Nanobody replacements against an Alcaligenes cytoplasmic protein

Target, a cytoplasmic protein from Alcaligenes (possibly one domain of it): MNPLRLILRQNGKEVGHFESSPCCPPEQLIAVARHLMTLPDSELELQQAKGEHRILDSGPHGLRVLSAQVLYETADLQVWLQQGSKVSV

Starting nanobody, numbered sequentially along the chain: QVQLAETGGGLVQPGGARTLSCAASESILSFNYMGWYRQAPGKPRELVAEIGSDGGLRYGDSLKGRFTISRDNAANTVNLQMNNLAPEDTALYYCNALRLRGDRLKSYWGQGTQVTVSS

This is the structural model for those sequences.
């Protein structure tokens, strides 16, 4: 499963994000999202990792990664919340 | 500015019943979810019931079977029928609405209405 993160905004300003562990069951992150929605003046956005953009370097011992940036895309928060009682398989 | 107003709170005897109503300043059909949460002093706010625009229902784990949420489109209210009330149901009950704007889900809250269950 591709990693997910929640972007929290309050008063229109991004406060931060919560990123799931790759091995965490998705219902735990859904519970976090539900909890965050109880905060006053809050907005949530769900994003899903879709890949990485890597910068590589060639050296005497082969290739090494200089930097890697995870590429996130917006995911459907409403559909995801509706799946909130899914049991891991 | 979305405004939510709760009514129907008050004092009730154990075993009694009560209906809470939430009126909205906009059409209740404009929200993706509407529902009820409650908070007793010193405790976190917890879900009581939620109804989605798609007809989906969600209830708090210990409240299933005693509480029923419904929409009244003519009155533009979301109602919570509470039956067989017990002292542990004493709390401030809040109306909540969630609306998706673009990619963001925004929450709205009422001021709350007190329900007190005691003999």
């Amino acid at each position: 499963m591709n990693p997910l993160r929640l972007i929290l905004r309050q008063n229109g300003k991004e406060v931060g994000h919560f990123e799931s562990s790759p091995c965490c069951p998705p219902e735990q992150l859904i519970a976090v999202a539900r909890h965050l929605m109880t905060l006053p003046d809050s907005e949530l956005e769900l994003q899903q990792a879709k890949g990485e953009h890597r910068i590589l370097d060639s050296g005497p011992h082969g290739l090494r990664v200089l930097s890697a940036q995870v590429l996130y895309e917006t995911a459907d928060l409403q559909v995801w919340l509706q799946q909130g009682s899914k049991v891991s398989v | 500015q979305v405004q939510l107003a709760e009514t129907g709170g008050g004092l009730v005897q154990p075993g009694g019943a009560r209906t809470l109503s939430c009126a909205a300043s906009e059409s209740i059909l404009s929200f993706n979810y509407m529902g009820w949460y409650r908070q007793a002093p010193g405790k976190p706010r917890e879900l009581v019931a939620e109804i989605g625009s798609d007809g989906g229902l969600r209830y708090g784990d210990s409240l299933k079977g005693r509480f029923t949420i419904s929409r009244d489109n003519a009155a533009n209210t979301v109602n919570l029928q509470m039956n067989n009330l017990a002292p542990e149901d004493t709390a401030l009950y809040y109306c909540n609405a969630l609306r998706l704007r673009g990619d963001r889900l925004k929450s709205y809250w009422g001021q709350g209405t007190q329900v007190t269950v005691s003999s």

All structures and binding changes described here are computational predictions, not experimental observations.

1. The first mutant was L98K+K106R, both in CDR3. L98 had only grazed target M37, and K106 lay against target E43. The pair was predicted to stabilize the complex and became the current lead. K98 packed on M37, while R106 kept the E43 contact and formed a salt bridge with target D41. Elsewhere, binder D103 gained a hydrogen bond to target T74, and binder E50 lost its salt bridge with target R34. Either the new packing or arginine's longer reach could have helped.

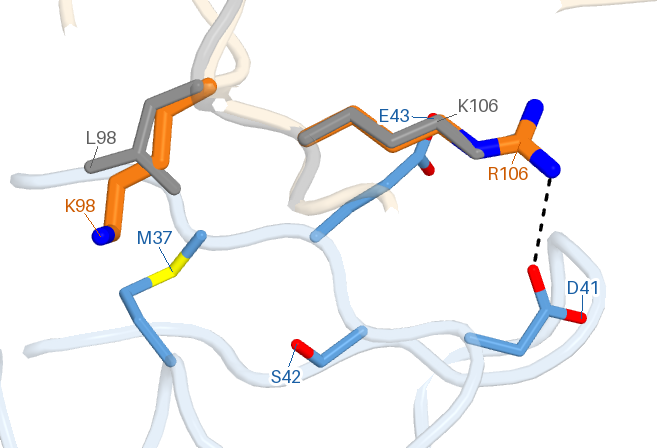
L98K+K106R beside target M37, D41 and E43, with old side chains in gray, new ones in orange and target residues in blue. These views use one predicted model apiece and draw its polar contacts as dashes; only those that persist from model to model count as bonds in the text.

2. Y33F removed the hydroxyl from a CDR1 tyrosine resting on Q78 in a target helix. Predicted stability was essentially unchanged, so the lead stayed. F33 spread over target Q78, L81 and Q82, and binder S53 gained a hydrogen bond to Q78, but these contacts brought no clear benefit.

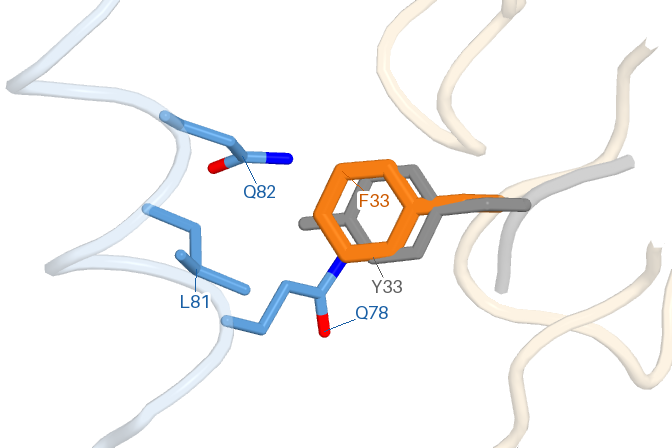
Y33F with target Q78, L81 and Q82.

3. R58V+R106Y replaced two arginines. R58, in CDR2, packed on target R34 despite their like charges, and R106 contacted target D41 and E43. The combination was predicted to destabilize the complex severely and was dropped. No reliable binding pose emerged. Valine's shorter reach or the loss of charge beside two acidic residues could each have been responsible.

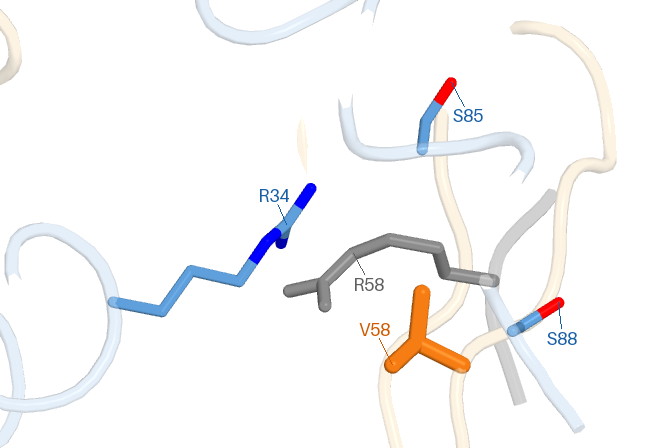
R58V near target R34, S85 and S88.

4. L105R changed a CDR3 leucine that sat against target M37 and L77 and made a backbone hydrogen bond with target L44. Strong destabilization was predicted, and the lead was retained. The mutant could not be placed on the target with confidence, probably because this hydrophobic site had little room for a long, charged side chain.

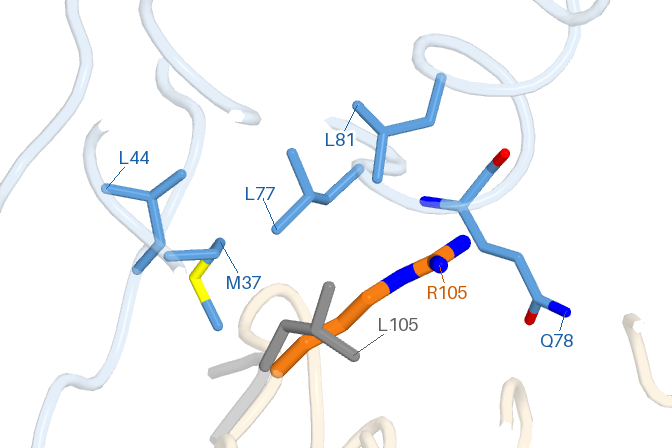
L105R overlaid on the lead's pose, among target M37, L44, L77 and L81.

5. I28V trimmed a CDR1 residue with no persistent target contact. It was predicted to leave stability about the same and was not kept. Valine made no lasting contact either, so the missing methyl group apparently mattered little.

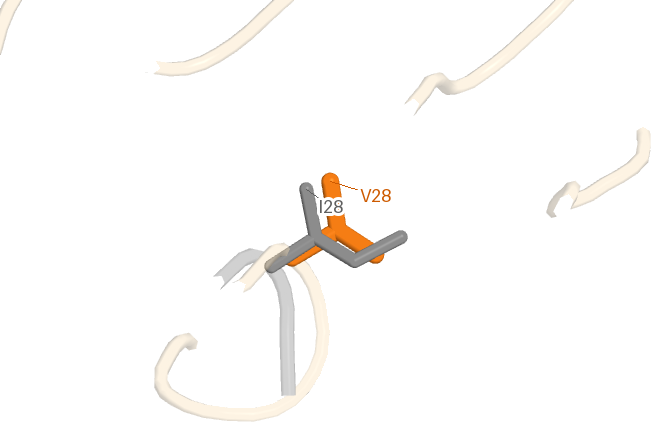
I28V, with no target residue close enough to be drawn.

6. In K98R+R106I, the outgoing lysine had packed on target M37, and the outgoing arginine had engaged target D41 and E43. This mutant was predicted to destabilize the complex greatly and was discarded. Its binding pose was unresolved. As in mutant 3, position 106 had lost its positive charge, although the bulkier arginine tip at 98 was also a suspect.

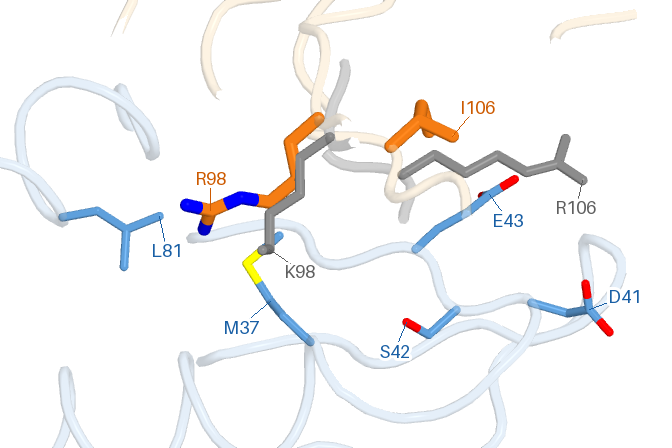
K98R+R106I with target M37, D41, E43 and L81.

7. R104N shortened a CDR3 arginine that formed a salt bridge with target E43 and lay against the like-charged target R9. The model predicted destabilization, so R104 stayed. N104 hydrogen-bonded to R9, and binder R106 took up a salt bridge with E43, but binder D103 lost contacts with target E45 and T74. Relieving the apparent repulsion seemingly did not repay the loss of arginine's packing and charge pairing.

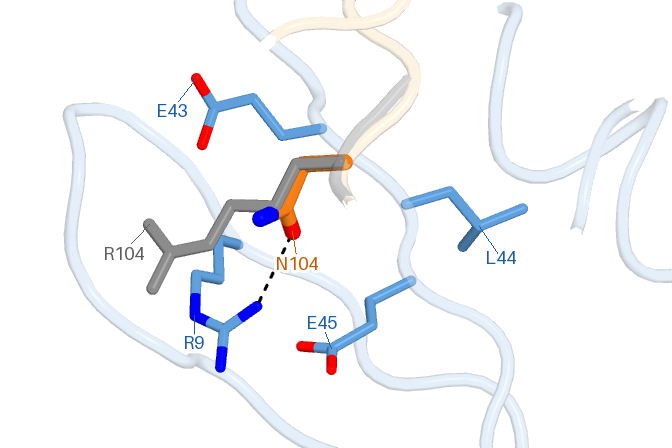
R104N beside target R9, E43, L44 and E45.

8. L100M altered a CDR3 leucine that only brushed target Q78. It was predicted to stabilize the complex, and the mutant became the current lead. M100 packed on target L77, although binder Y33 loosened its contact with Q78. The longer, flexible methionine probably reached hydrophobic surface that branched leucine could not.

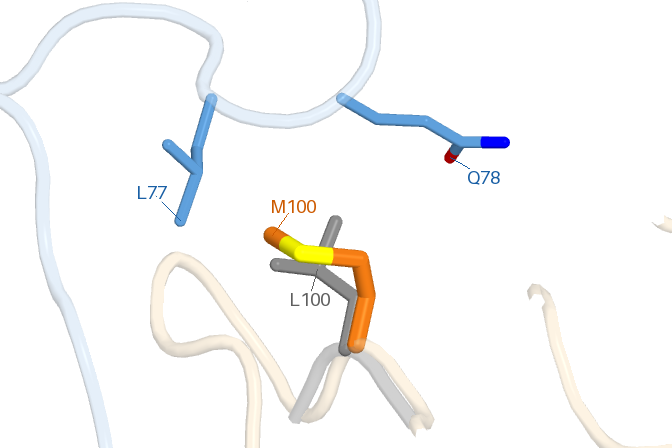
L100M with target L77 and Q78.

9. K98R+R104K exchanged basic residues at two sites: K98 on target M37, and R104 between target R9 and E43. Despite preserving charge, the pair was predicted to destabilize the complex sharply, and the lead was unchanged. No dependable pose was found. Side-chain shape evidently mattered at one or both sites. K98R had also appeared in mutant 6, but was never tested alone.

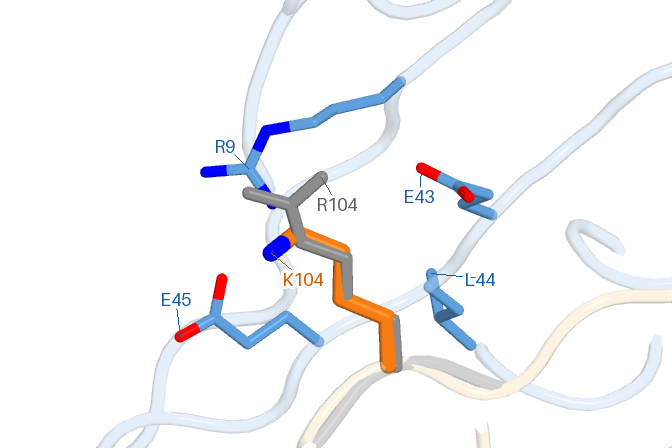
R104K near target R9, E43 and E45.

10. R58D reversed the charge of the CDR2 residue lying against target R34. A less stable complex was predicted, and the replacement was set aside. D58 did form a salt bridge with R34, and binder R104 added packing on target E43. Perhaps the long arginine's packing was worth more than an exposed ion pair, but the contacts did not settle the question.

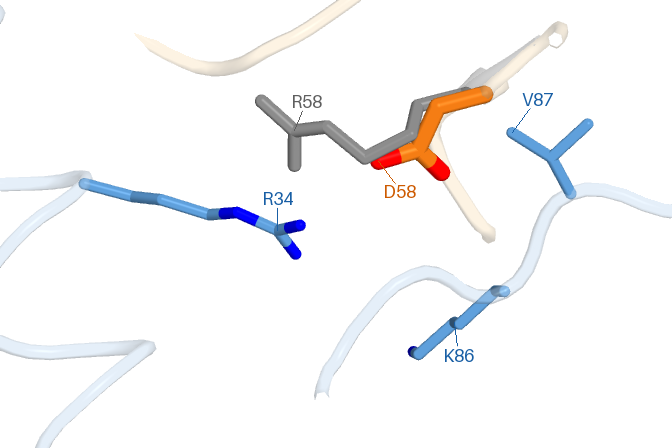
R58D with target R34, K86 and V87.

11. Y33F+S53D combined replacements in CDR1 and CDR2. In the current lead, Y33 lightly touched target Q78, L81 and Q82, and S53 skimmed Q78. Together they were predicted to stabilize the complex, and both were carried forward. F33 packed on all three residues, and D53 hydrogen-bonded to both glutamines, whose amides are good donors for a carboxylate. Binder N32 and D54 also settled against Q78 and Q82, respectively. Since Y33F alone had been neutral in an earlier lead, the gain may have needed D53 or the newer background.

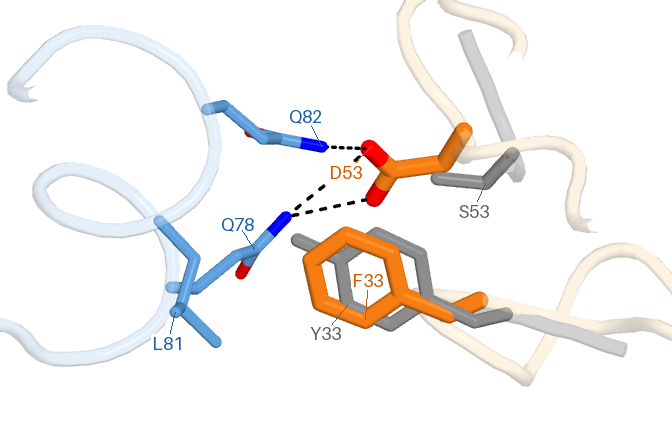
Y33F+S53D against target Q78, L81 and Q82.

12. G56R+D103P changed a CDR2 glycine with no consistent target contact and a CDR3 aspartate that packed on target T74 near the like-charged target E45. The predicted effect on stability was negligible, and neither was adopted. R56 hydrogen-bonded to the backbone of target Q82 and touched target S85 and V87, while P103 rested on E45. The replacements may have been individually neutral or may have cancelled out.

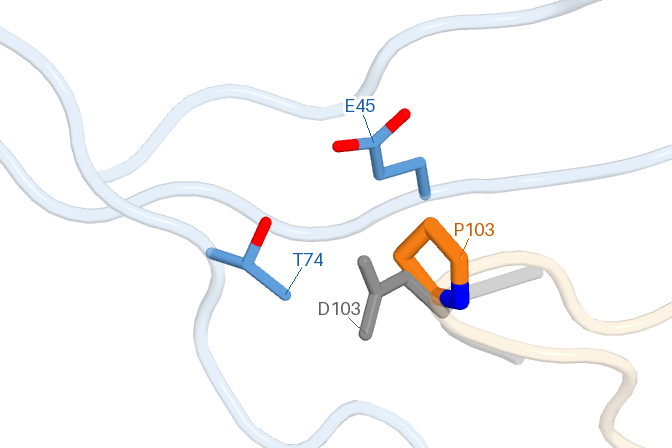
D103P beside target E45 and T74.

13. D54T replaced a CDR2 aspartate packed against target Q82. This was predicted to destabilize the complex, so D54 remained. T54 hardly reached Q82. Farther away, binder M100 lost its packing on target L77, and binder S107 lost its backbone hydrogen bond with target S42. The branched threonine may have shifted how the whole nanobody sat.

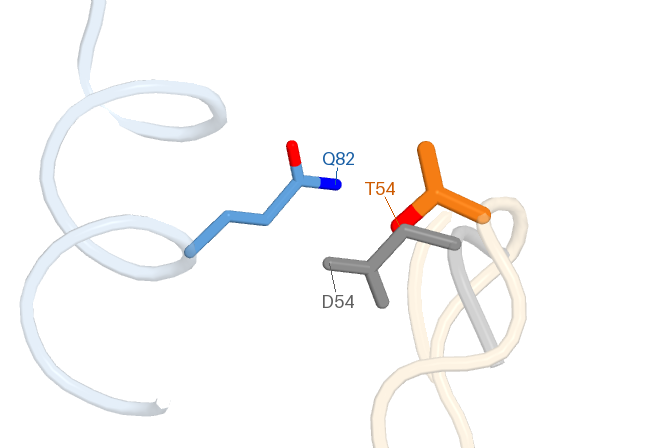
D54T with target Q82.

14. D53N+R58E involved two CDR2 residues: D53, hydrogen-bonded to target Q78 and Q82, and R58, packed on target R34. The prediction was destabilization, and the lead stood. N53 kept both hydrogen bonds, E58 still packed on R34, and binder E50 regained its salt bridge with R34. However, the backbone bond between binder S107 and target S42 disappeared. A neutral amide may have bonded more weakly at 53, or an acid at 58 may again have been unfavorable.

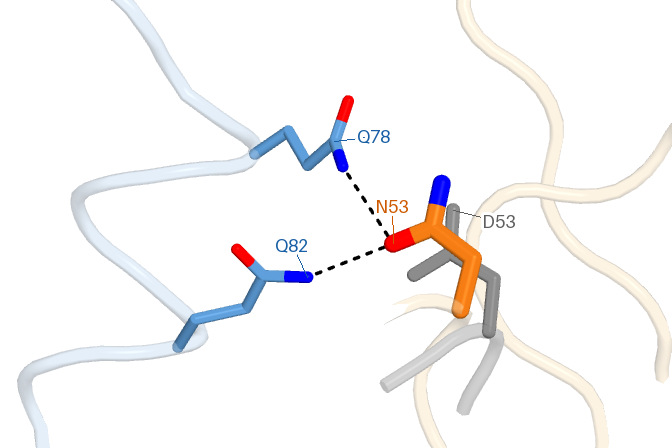
D53N beside target Q78 and Q82.

15. G52A+G56R gave side chains to two CDR2 glycines. G52 was in slight contact with target Q82, and G56 had no regular partner. The mutant was predicted to destabilize the complex and was not pursued. A52 still only grazed Q82, R56 reached the Q82 backbone and target V87, and binder D54 lost its packing on Q82. Because G56R had been tolerated in mutant 12, the added methyl at 52 was the likelier cause, though it was not isolated.

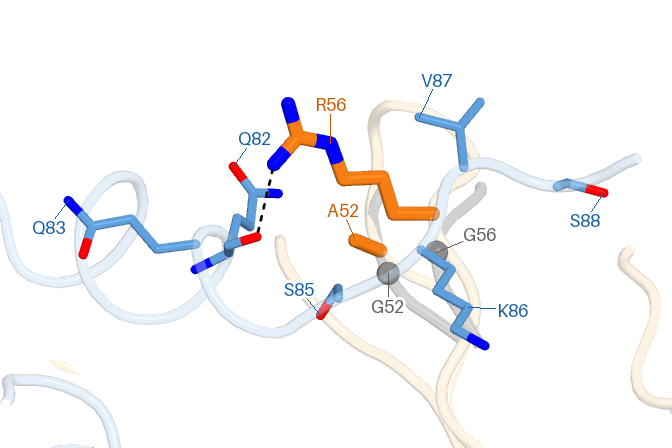
G52A+G56R near target Q82, S85 and V87.

16. F33Y restored the hydroxyl to the CDR1 ring covering target Q78, L81 and Q82. The reversal was predicted to destabilize the complex, so phenylalanine was kept. Y33 hydrogen-bonded to the Q78 backbone, but its packing shrank to that residue. Binder D53 and D54 lost their contacts with Q82, and binder M100 lost its packing on Q78. The hydroxyl apparently disturbed the neighboring contacts built up since mutant 2, which would explain why it had mattered little then.

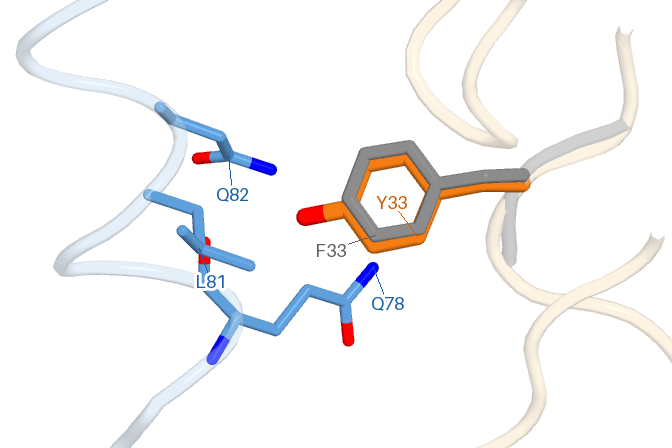
F33Y with target Q78, L81 and Q82.

17. R104K+L105D changed adjacent CDR3 residues. R104 contacted target R9 and E43, while L105 nestled against target M37 and L77. A large destabilization was predicted, and the lead was left as it was. No convincing pose remained. Putting a carboxylate in the hydrophobic site was probably costly, as arginine had been, although R104K may have contributed too.

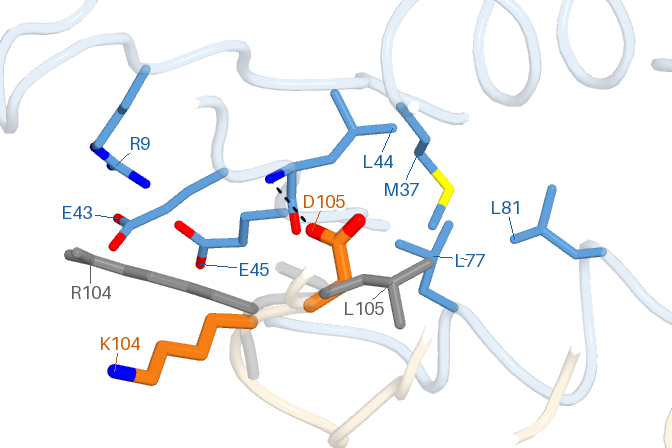
R104K+L105D among target R9, M37, E43 and L77.

The best design overall was mutant 11, carrying Y33F+S53D+L98K+L100M+K106R. It was predicted to form a much more stable complex than the starting nanobody, with a confidently modelled interface.

Final sequence: QVQLAETGGGLVQPGGARTLSCAASESILSFNFMGWYRQAPGKPRELVAEIGDDGGLRYGDSLKGRFTISRDNAANTVNLQMNNLAPEDTALYYCNAKRMRGDRLRSYWGQGTQVTVSS

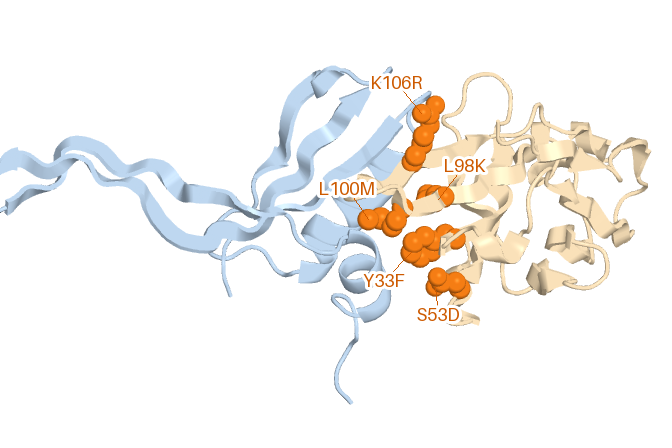
The final complex, with the target in pale blue, the binder in pale orange and side chains differing from the start as orange spheres.

For this target, the predictions favored a CDR3 that paired with a strand edge while covering hydrophobic helix residues. Binder L105 and S107 made backbone hydrogen bonds with target L44 and S42. Leucine at 105 and methionine at 100 suited the M37/L77 patch, with binder K98 also on M37 and framework Y37 and W109 on target T38. Arginines at 104 and 106 suited the acidic surface around target E43. On the target's Q78/L81/Q82 face, the preferred set was a hydroxyl-free aromatic ring at 33, aspartates at 53 and 54, and probably glycine at 52.

The predictions argued against charge at 105, asparagine at 104, threonine at 54 and an acid at 58, however attractive pairing with target R34 looked. K98R, R104K and uncharged residues at 106 also warranted caution, though they were tested only in combinations. Positions 28, 56 and 103 appeared more tolerant, and extra contacts alone did not guarantee better predicted binding.